# Mutating a minibinder against a Listeria cyclic nucleotide-binding domain-containing protein

The target was a cyclic nucleotide-binding domain-containing protein from Listeria, possibly a single domain of the full protein.

Target sequence: MEKLVRFLTEDHYLKSMYTKMEHWKQGEVVYCNAKDKEVIGCIMKGQAIMRFCHENGDHRLAFLDQYDLVGVENLIEWPDPIKANVYEIIALTDIMLFTARKDYYLDHMYANPKYFHCVLSQLARKSIVVQSE

Starting minibinder, 92 residues: SDEVLRLFMRDKPIQRAVRRLIMAVNDAAGKIILERKAKGSITQDEKREIVRKFFNEHFPELEKKLAGQSLKMQQDAKDYLFELLVEAVKNV

Co-folded model of the target and the binder:
């Protein structure tokens, strides 16, 4: 993931147009999949939690660490993202979040498919690891 | 291979079926692996066989979507996805 971020930021002009590096304080909501549909995030430093919102009061939490992707579903067609999988990402520590526009990310993955492999790998790992230590 | 990944990026019905496969297999296999770890230990070979069981159970849905592709592409996609899912449980 660090190599991908370096690749996406290699061109100073294109990075200024399509990418952002942001700092967030502990406790802030840094991403919501209902609102942030056009961006893909990567945690560069710090830790966060993914909180799923369900009507019946059940909620699941997923722990996110350095180089975890945020909003990977924006790169893959999601059958019912709002209906079943509305979630927020909340900073557990101060975090540094790299974001890029979906289309910019897709163009780089199409040119180098190994980065799409990273997306699929993140989906597979996140589906298994729901919980803790 | 690059050609498998390009197919998954371009063909939305296949992409949706790939996502469903990943989620279904990892939900089922992950649950069994975590249960066995709670009762003792599990080897990487045991994890691989658990993944294989659920992969073979769920892959036929995607296989139908791949039927229009060459036999080589179908086999390469199958092999890629199986190994992706095995790698996903390596550190569980």
């Amino acid at each position: 993931m660090e190599k991908l971020v370096r690749f996406l930021t290699e061109d100073h002009y294109l990075k200024s147009m399509y990418t952002k590096m942001e700092h967030w304080k502990q406790g802030e909501v840094v991403y919501c999949n209902a609102k942030d549909k056009e961006v893909i995030g990567c945690i560069m430093k710090g830790q966060a939690i993914m909180r799923f919102c369900h009507e019946n009061g059940d909620h699941r939490l997923a722990f996110l660490d350095q180089y975890d992707l945020v909003g990977v579903e924006n790169l893959i067609e999601w059958p019912d993202p709002i209906k079943a999988n509305v979630y927020e990402i909340i900073a557990l520590t101060d975090i540094m979040l790299f974001t890029a526009r979906k289309d910019y990310y897709l163009d780089h993955m199409y040119a180098n498919p190994k980065y799409f492999h990273c997306v699929l790998s993140q989906l597979a790992r996140k589906s298994i690891v729901v919980q803790s230590e | 291979s690059d050609e498998v990944l390009r197919l998954f990026m371009r063909d939305k019905p296949i992409q949706r079926a790939v996502r469903r496969l990943i989620m279904a297999v990892n939900d089922a296999a992950g649950k069994i692996i975590l249960e066995r770890k709670a009762k003792g230990s599990i080897t990487q070979d045991e994890k691989r066989e658990i993944v294989r069981k659920f992969f073979n159970e769920h892959f036929p849905e995607l296989e139908k979507k791949l039927a229009g592709q060459s036999l080589k592409m179908q086999q390469d996609a199958k092999d890629y996805l199986f190994e992706l899912l095995v790698e996903a449980v390596k550190n569980v």

The site on the target combined a loop, Ile76 to Pro79, with a largely nonpolar helical surface running from Leu106 to Ile128. The minibinder faced it with helices 1, 2 and 4. All structures and binding outcomes described here were computed, and none was measured. Each round mutated the parent sequence, meaning the best design up to that point, and was judged against it.

## Round 1: R16G, I22Q and N26F

Together, R16G, I22Q and N26F in helix 2 reduced predicted binding. In the parent, Arg16 had grazed the target's Glu77, Ile22 had rested on Leu123 and Ala124, and Asn26 had hydrogen-bonded to the Ala124 backbone beside Ile128. The variant could not be placed reliably, so burial of a polar glutamine, crowding by phenylalanine and loosening of the helix by glycine all remained possible causes.

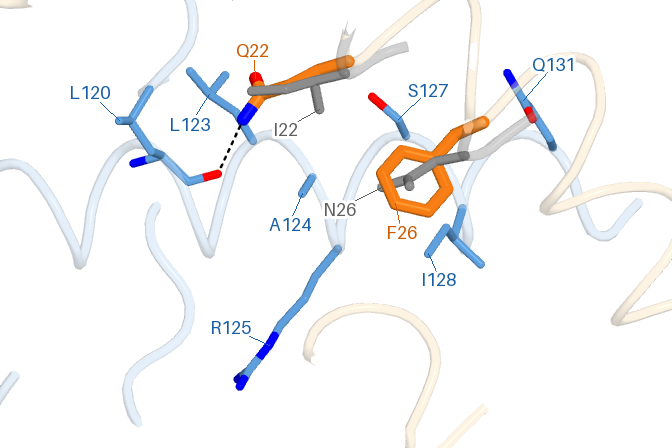
Binder mutations N26F and I22Q near target Leu123, Ala124 and Ile128, with old side chains in gray, new ones in orange and target residues in blue. Throughout, dashed lines are the polar contacts of just the one model drawn; the text follows the consensus of the predictions, so the two can differ.

## Round 2: N26W and L84I

The variant with N26W and L84I was expected to be a far weaker binder. Leu84, in helix 4, had lain against the target's Leu120 and Ser121, and Asn26 had sat close to its backbone. No dependable model of the new complex emerged. Tryptophan may have been too large for that gap, or the β-branched isoleucine may have fitted poorly.

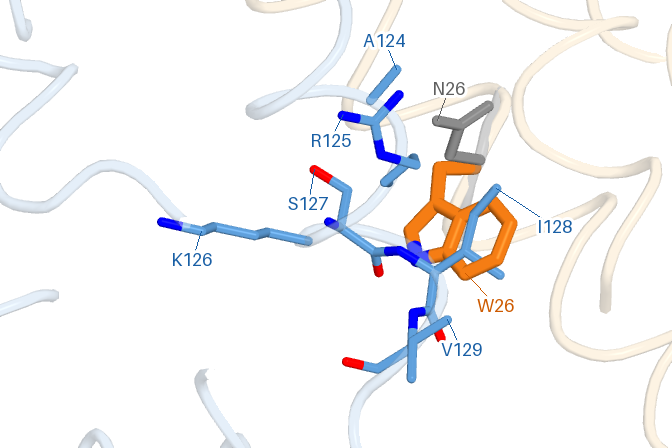
N26W overlaid on the parent's pose, beside target Ala124, Arg125 and Ile128.

## Round 3: R6K, Q15F and L84K

Combining R6K, Q15F and L84K was predicted to destabilize the complex greatly. The binder's Arg6 had touched target Pro113, and Gln15 had touched Ile76, but the new contacts were uncertain. A charged lysine facing the target's nonpolar Leu120 from position 84 was a plausible cause, though it was not tested alone.

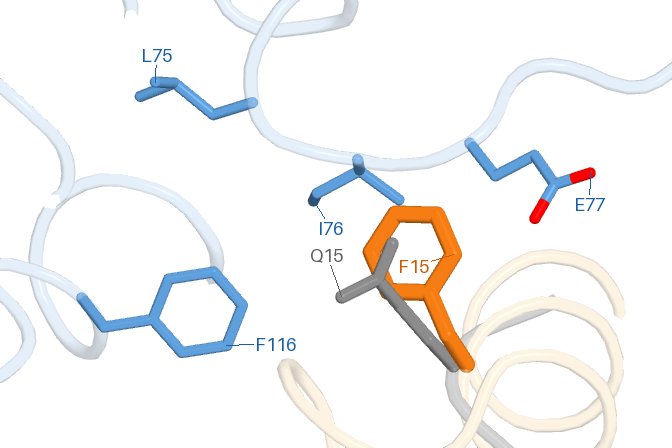
Q15F overlaid on the parent's pose, near target Ile76, Glu77 and Phe116.

## Round 4: D2F, M9F and Y80Q

With D2F, M9F and Y80Q, predicted binding was sharply reduced. In helix 1, Asp2 had met the target's Pro113, while Met9 had nestled among Met109, Tyr110 and Phe116. Tyr80 in helix 4 had hydrogen-bonded to target His117 and covered Leu120, a reach that the shorter glutamine might not match. Without a trustworthy structure, the loss could not be assigned to any one mutation.

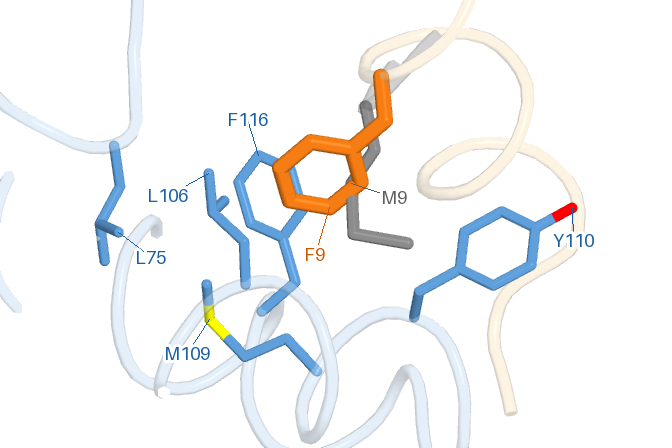
M9F overlaid on the parent's pose, among target Leu106, Met109, Tyr110 and Phe116.

## Round 5: L5H

On its own, L5H was expected to give a weaker binder. Leu5 in helix 1 had leaned on the rings of the target's Pro113 and His117. The more polar histidine may have served less well in this sequence, although the modelled complex was too uncertain to show how.

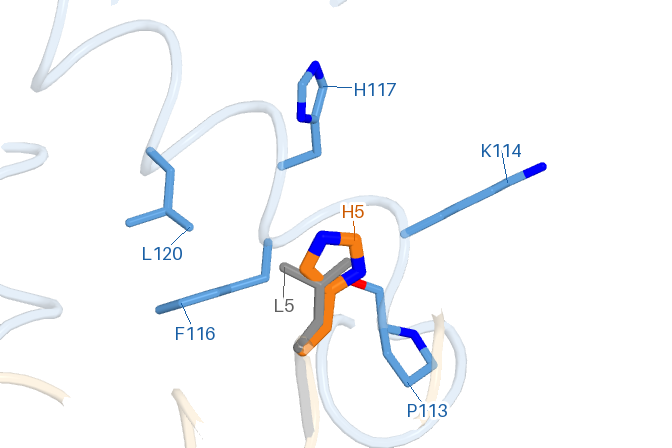
L5H beside target Pro113, Lys114 and His117.

## Round 6: R10Q

R10Q left predicted binding essentially unchanged. Arg10 in helix 1 had made no lasting contact with the target, whereas glutamine lay against Tyr110 and hydrogen-bonded to it. A hydrogen bond at the rim of an interface competes with water, which may explain the lack of benefit. The starting design remained the parent sequence.

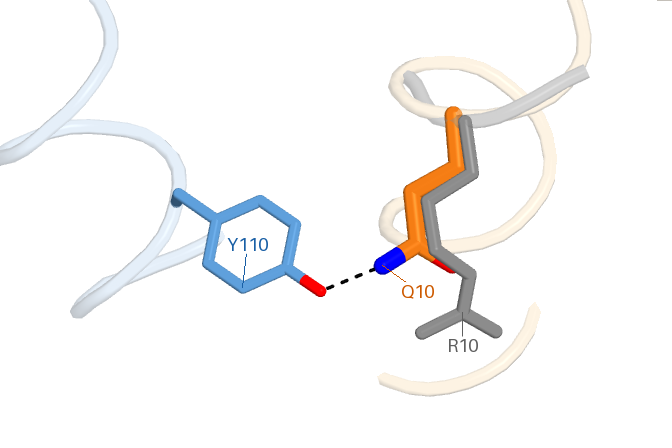
R10Q next to target Tyr110.

## Round 7: R19M

R19M was predicted to stabilize the complex. Arg19 in helix 2 had rested on the target's Trp78; methionine kept that contact and also reached Ile76 and Leu123. An uncharged, nonpolar side chain probably suited this hydrophobic junction between the target's loop and helix.

Nearby, the binder's Arg20 picked up target Pro79 and its Met23 picked up Trp78, while Gln15 lost its packing against Ile76. R19M was carried into the parent sequence.

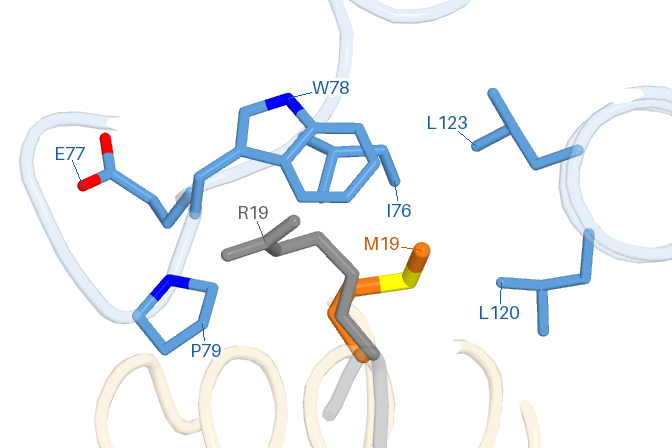
R19M among target Ile76, Trp78 and Leu123.

## Round 8: Q15M, R20D and L84Y

Introducing Q15M, R20D and L84Y greatly reduced predicted binding. In the parent, Gln15 had hydrogen-bonded to the backbone of target Glu77, Arg20 had touched Pro79, and Leu84 had still covered Leu120 and Ser121. The variant had no clear binding mode. Methionine's side chain could not have replaced the hydrogen bond, and tyrosine may have been too bulky against the target helix.

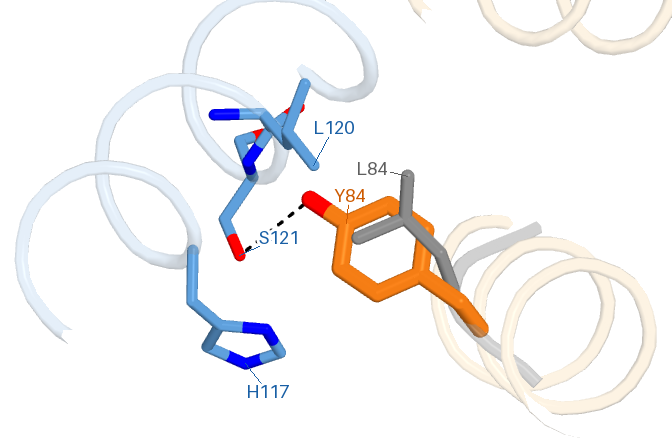
L84Y facing target His117, Leu120 and Ser121.

## Round 9: L5H and M19V

The design carrying L5H and M19V was expected to be a stronger binder. His5 retained the leucine's contacts with target Pro113 and His117 and added Lys114. Val19 met Ile76, Trp78 and Leu123, just as methionine had. Elsewhere, the binder's Phe8, Gln15 and Ile22 gained packing against target Phe116, Glu77 and Leu120, respectively.

The shorter valine may have let the helices settle closer. Because L5H had lowered predicted binding in round 5, either valine supplied the gain or histidine behaved differently in its new surroundings. Both mutations entered the parent sequence.

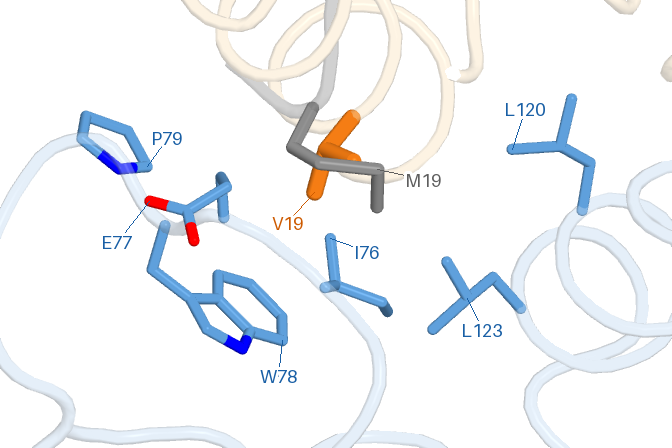
M19V among target Ile76, Trp78, Leu120 and Leu123.

## Round 10: M9F, R16F and N26A

After M9F, R16F and N26A, predicted binding was improved. Phe9 held methionine's contacts with target Met109, Tyr110 and Phe116 and extended to Leu106, suggesting a fuller fit in that hydrophobic patch. Phe16 gave up arginine's salt bridge to target Glu77 but stayed against Trp78 and Pro79, rings that generally pair well with aromatic side chains. Ala26 exchanged the hydrogen bond to the target's Ala124 backbone for nonpolar contact with Ala124 and Ile128.

The binder's Val18 also reached target Leu120, while Gln15 let go of Glu77 and Arg20 left Pro79. Better packing apparently outweighed the lost polar bonds, though no mutation could be credited individually. The result also suggested that M9F had not been the main problem in round 4. All three mutations were kept in the parent sequence.

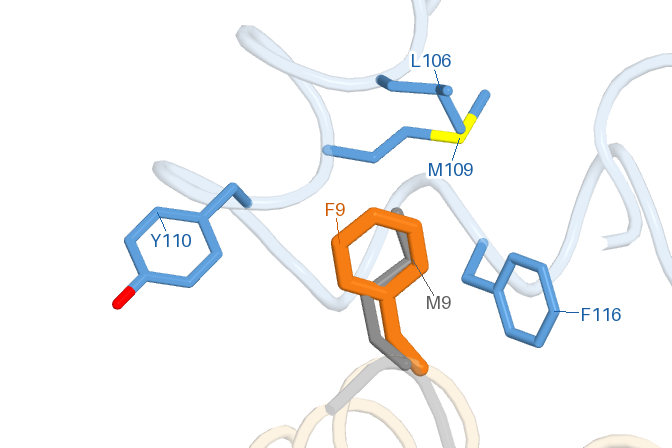
M9F with target Leu106, Met109, Tyr110 and Phe116.

## Round 11: F16I, I22F and G30W

F16I, I22F and G30W, all in helix 2, were predicted to destabilize the complex severely. Ile22 had fitted against the target's Leu120 and Ala124, and Gly30 had only brushed Ile128. Large rings there may have pushed the helices apart, and position 16 lost its aromatic partner for target Trp78 and Pro79. No reliable arrangement was found to distinguish these possibilities.

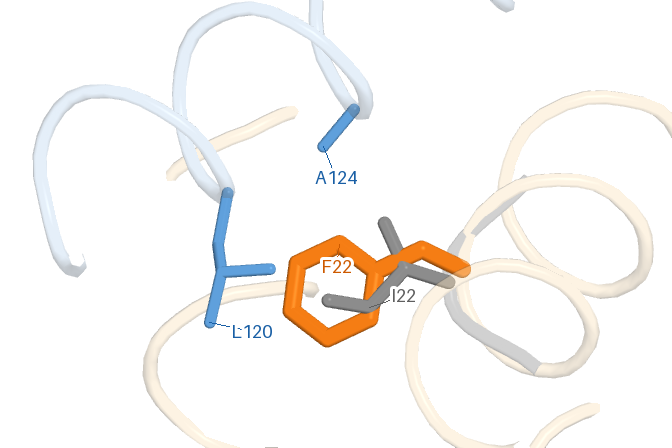
I22F overlaid on the parent's pose, opposite target Leu120 and Ala124.

## Round 12: V89F

With V89F, predicted binding was about the same. Val89, late in helix 4, had made only glancing contact with the target's Ile128, and phenylalanine found no consistent partner. The position appeared too peripheral for the added bulk to matter, and the mutation was not kept.

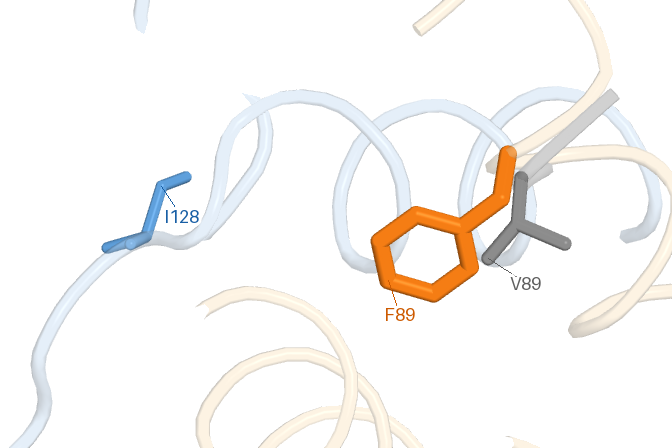
V89F near target Ile128.

## Round 13: D2N and F9S

The pair D2N and F9S was expected to make a much weaker binder. Ser9 still touched target Phe116 but no longer reached Leu106, Met109 or Tyr110, while position 2 was marginal both before and after. The binder's His5 lost Lys114 and His117, and its Ile22 lost Leu120, although Leu34 gained contact with target Gln131. Removing the ring from the hydrophobic patch was the likelier cause.

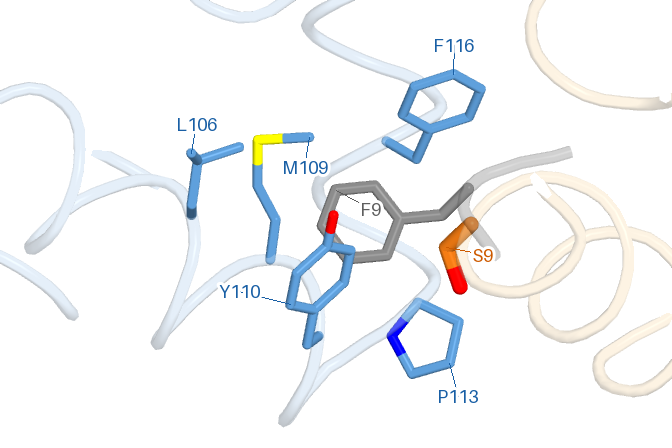
F9S with target Leu106, Met109, Tyr110 and Phe116.

## Round 14: F9D and A26S

F9D with A26S reduced predicted binding by a large margin. Asp9 touched only target Tyr110, and the binder's His5 again lost Lys114 and His117, while Arg6 lost Pro113. Ser26 preserved alanine's packing and restored the hydrogen bond to the target's Ala124 backbone, and Leu84 gained contact with His117. The damage therefore probably came from putting a short, charged side chain at position 9.

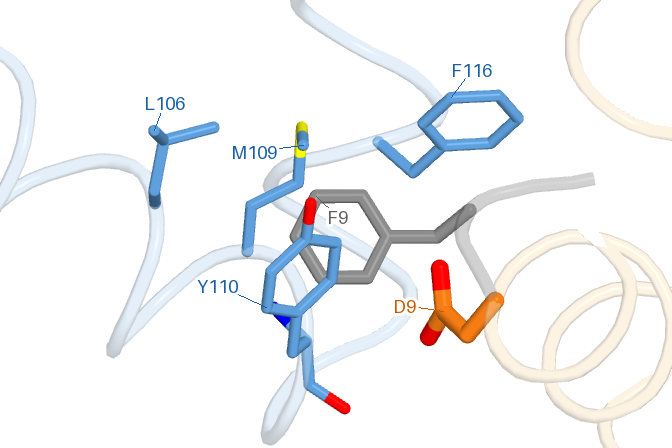
F9D facing target Leu106, Met109, Tyr110 and Phe116.

## Round 15: M23L and A88F

M23L and A88F were predicted to destabilize the complex substantially. Met23 in helix 2 had lain on the target's Trp78, and Ala88 in helix 4 on Ala124. Alanine against alanine implies little room, so phenylalanine may have crowded the interface, but the variant's placement was too doubtful to confirm this.

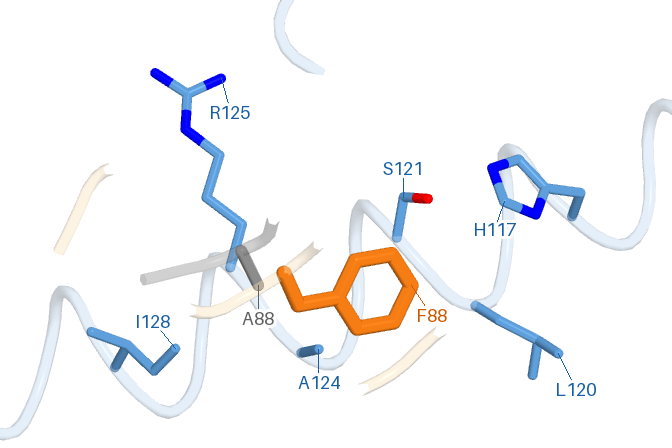
A88F opposite target Ser121, Ala124 and Arg125.

## Round 16: F16R, V19R and I22L

With F16R, V19R and I22L, the design was expected to be a far weaker binder. Phe16 and Val19 had covered the nonpolar surface around target Trp78, and Ile22 had met Leu120 and Ala124. No convincing complex was obtained. A penalty for restoring Arg19 would agree with round 7, but both arginines had been tolerated in the starting design, so the earlier contacts did not fully explain the size of the loss.

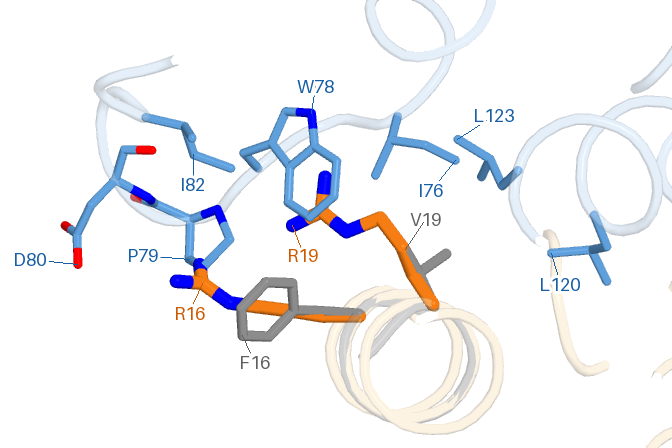
V19R and F16R overlaid on the parent's pose, near target Ile76, Trp78, Pro79 and Leu123.

## The best design and what the predictions favored

The best design came from round 10 and differed from the start by L5H, M9F, R16F, R19V and N26A. It was expected to be a far stronger binder than the starting design, and its interface was modelled with confidence.

Final sequence: SDEVHRLFFRDKPIQFAVVRLIMAVADAAGKIILERKAKGSITQDEKREIVRKFFNEHFPELEKKLAGQSLKMQQDAKDYLFELLVEAVKNV

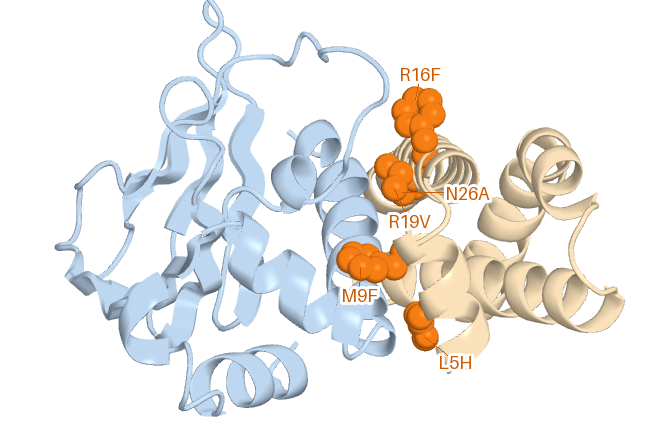
The whole final complex, with the target in pale blue, the binder in pale orange and side chains that differ from the start as orange spheres.

The predictions favored a mainly hydrophobic binder face. Position 9 did best with a large nonpolar side chain, with phenylalanine spanning target Leu106, Met109, Tyr110 and Phe116. Position 19 favored methionine or valine between Ile76, Trp78 and Leu123, and gave the only gain traced to a single mutation. Beside it, the binder's Phe16 and Met23 covered the target loop.

Along the target helix from Leu120 to Ile128, the favored design used small or medium aliphatic residues: Val18, Ile22, Ala26, Leu84, Ala88 and Val92. Its His5 and Tyr80 met target His117, the tyrosine with a hydrogen bond, while Lys12 formed a salt bridge with Glu77 and Arg10 bonded to the Tyr110 backbone.

The predictions argued against small polar or acidic residues at binder position 9, arginine at 19, large rings at 22, 26 and 88, and the replacements tried for Tyr80 and Leu84, although most of these warnings rested on combined mutations. An extra hydrogen bond or more bulk at the rim brought no predicted benefit.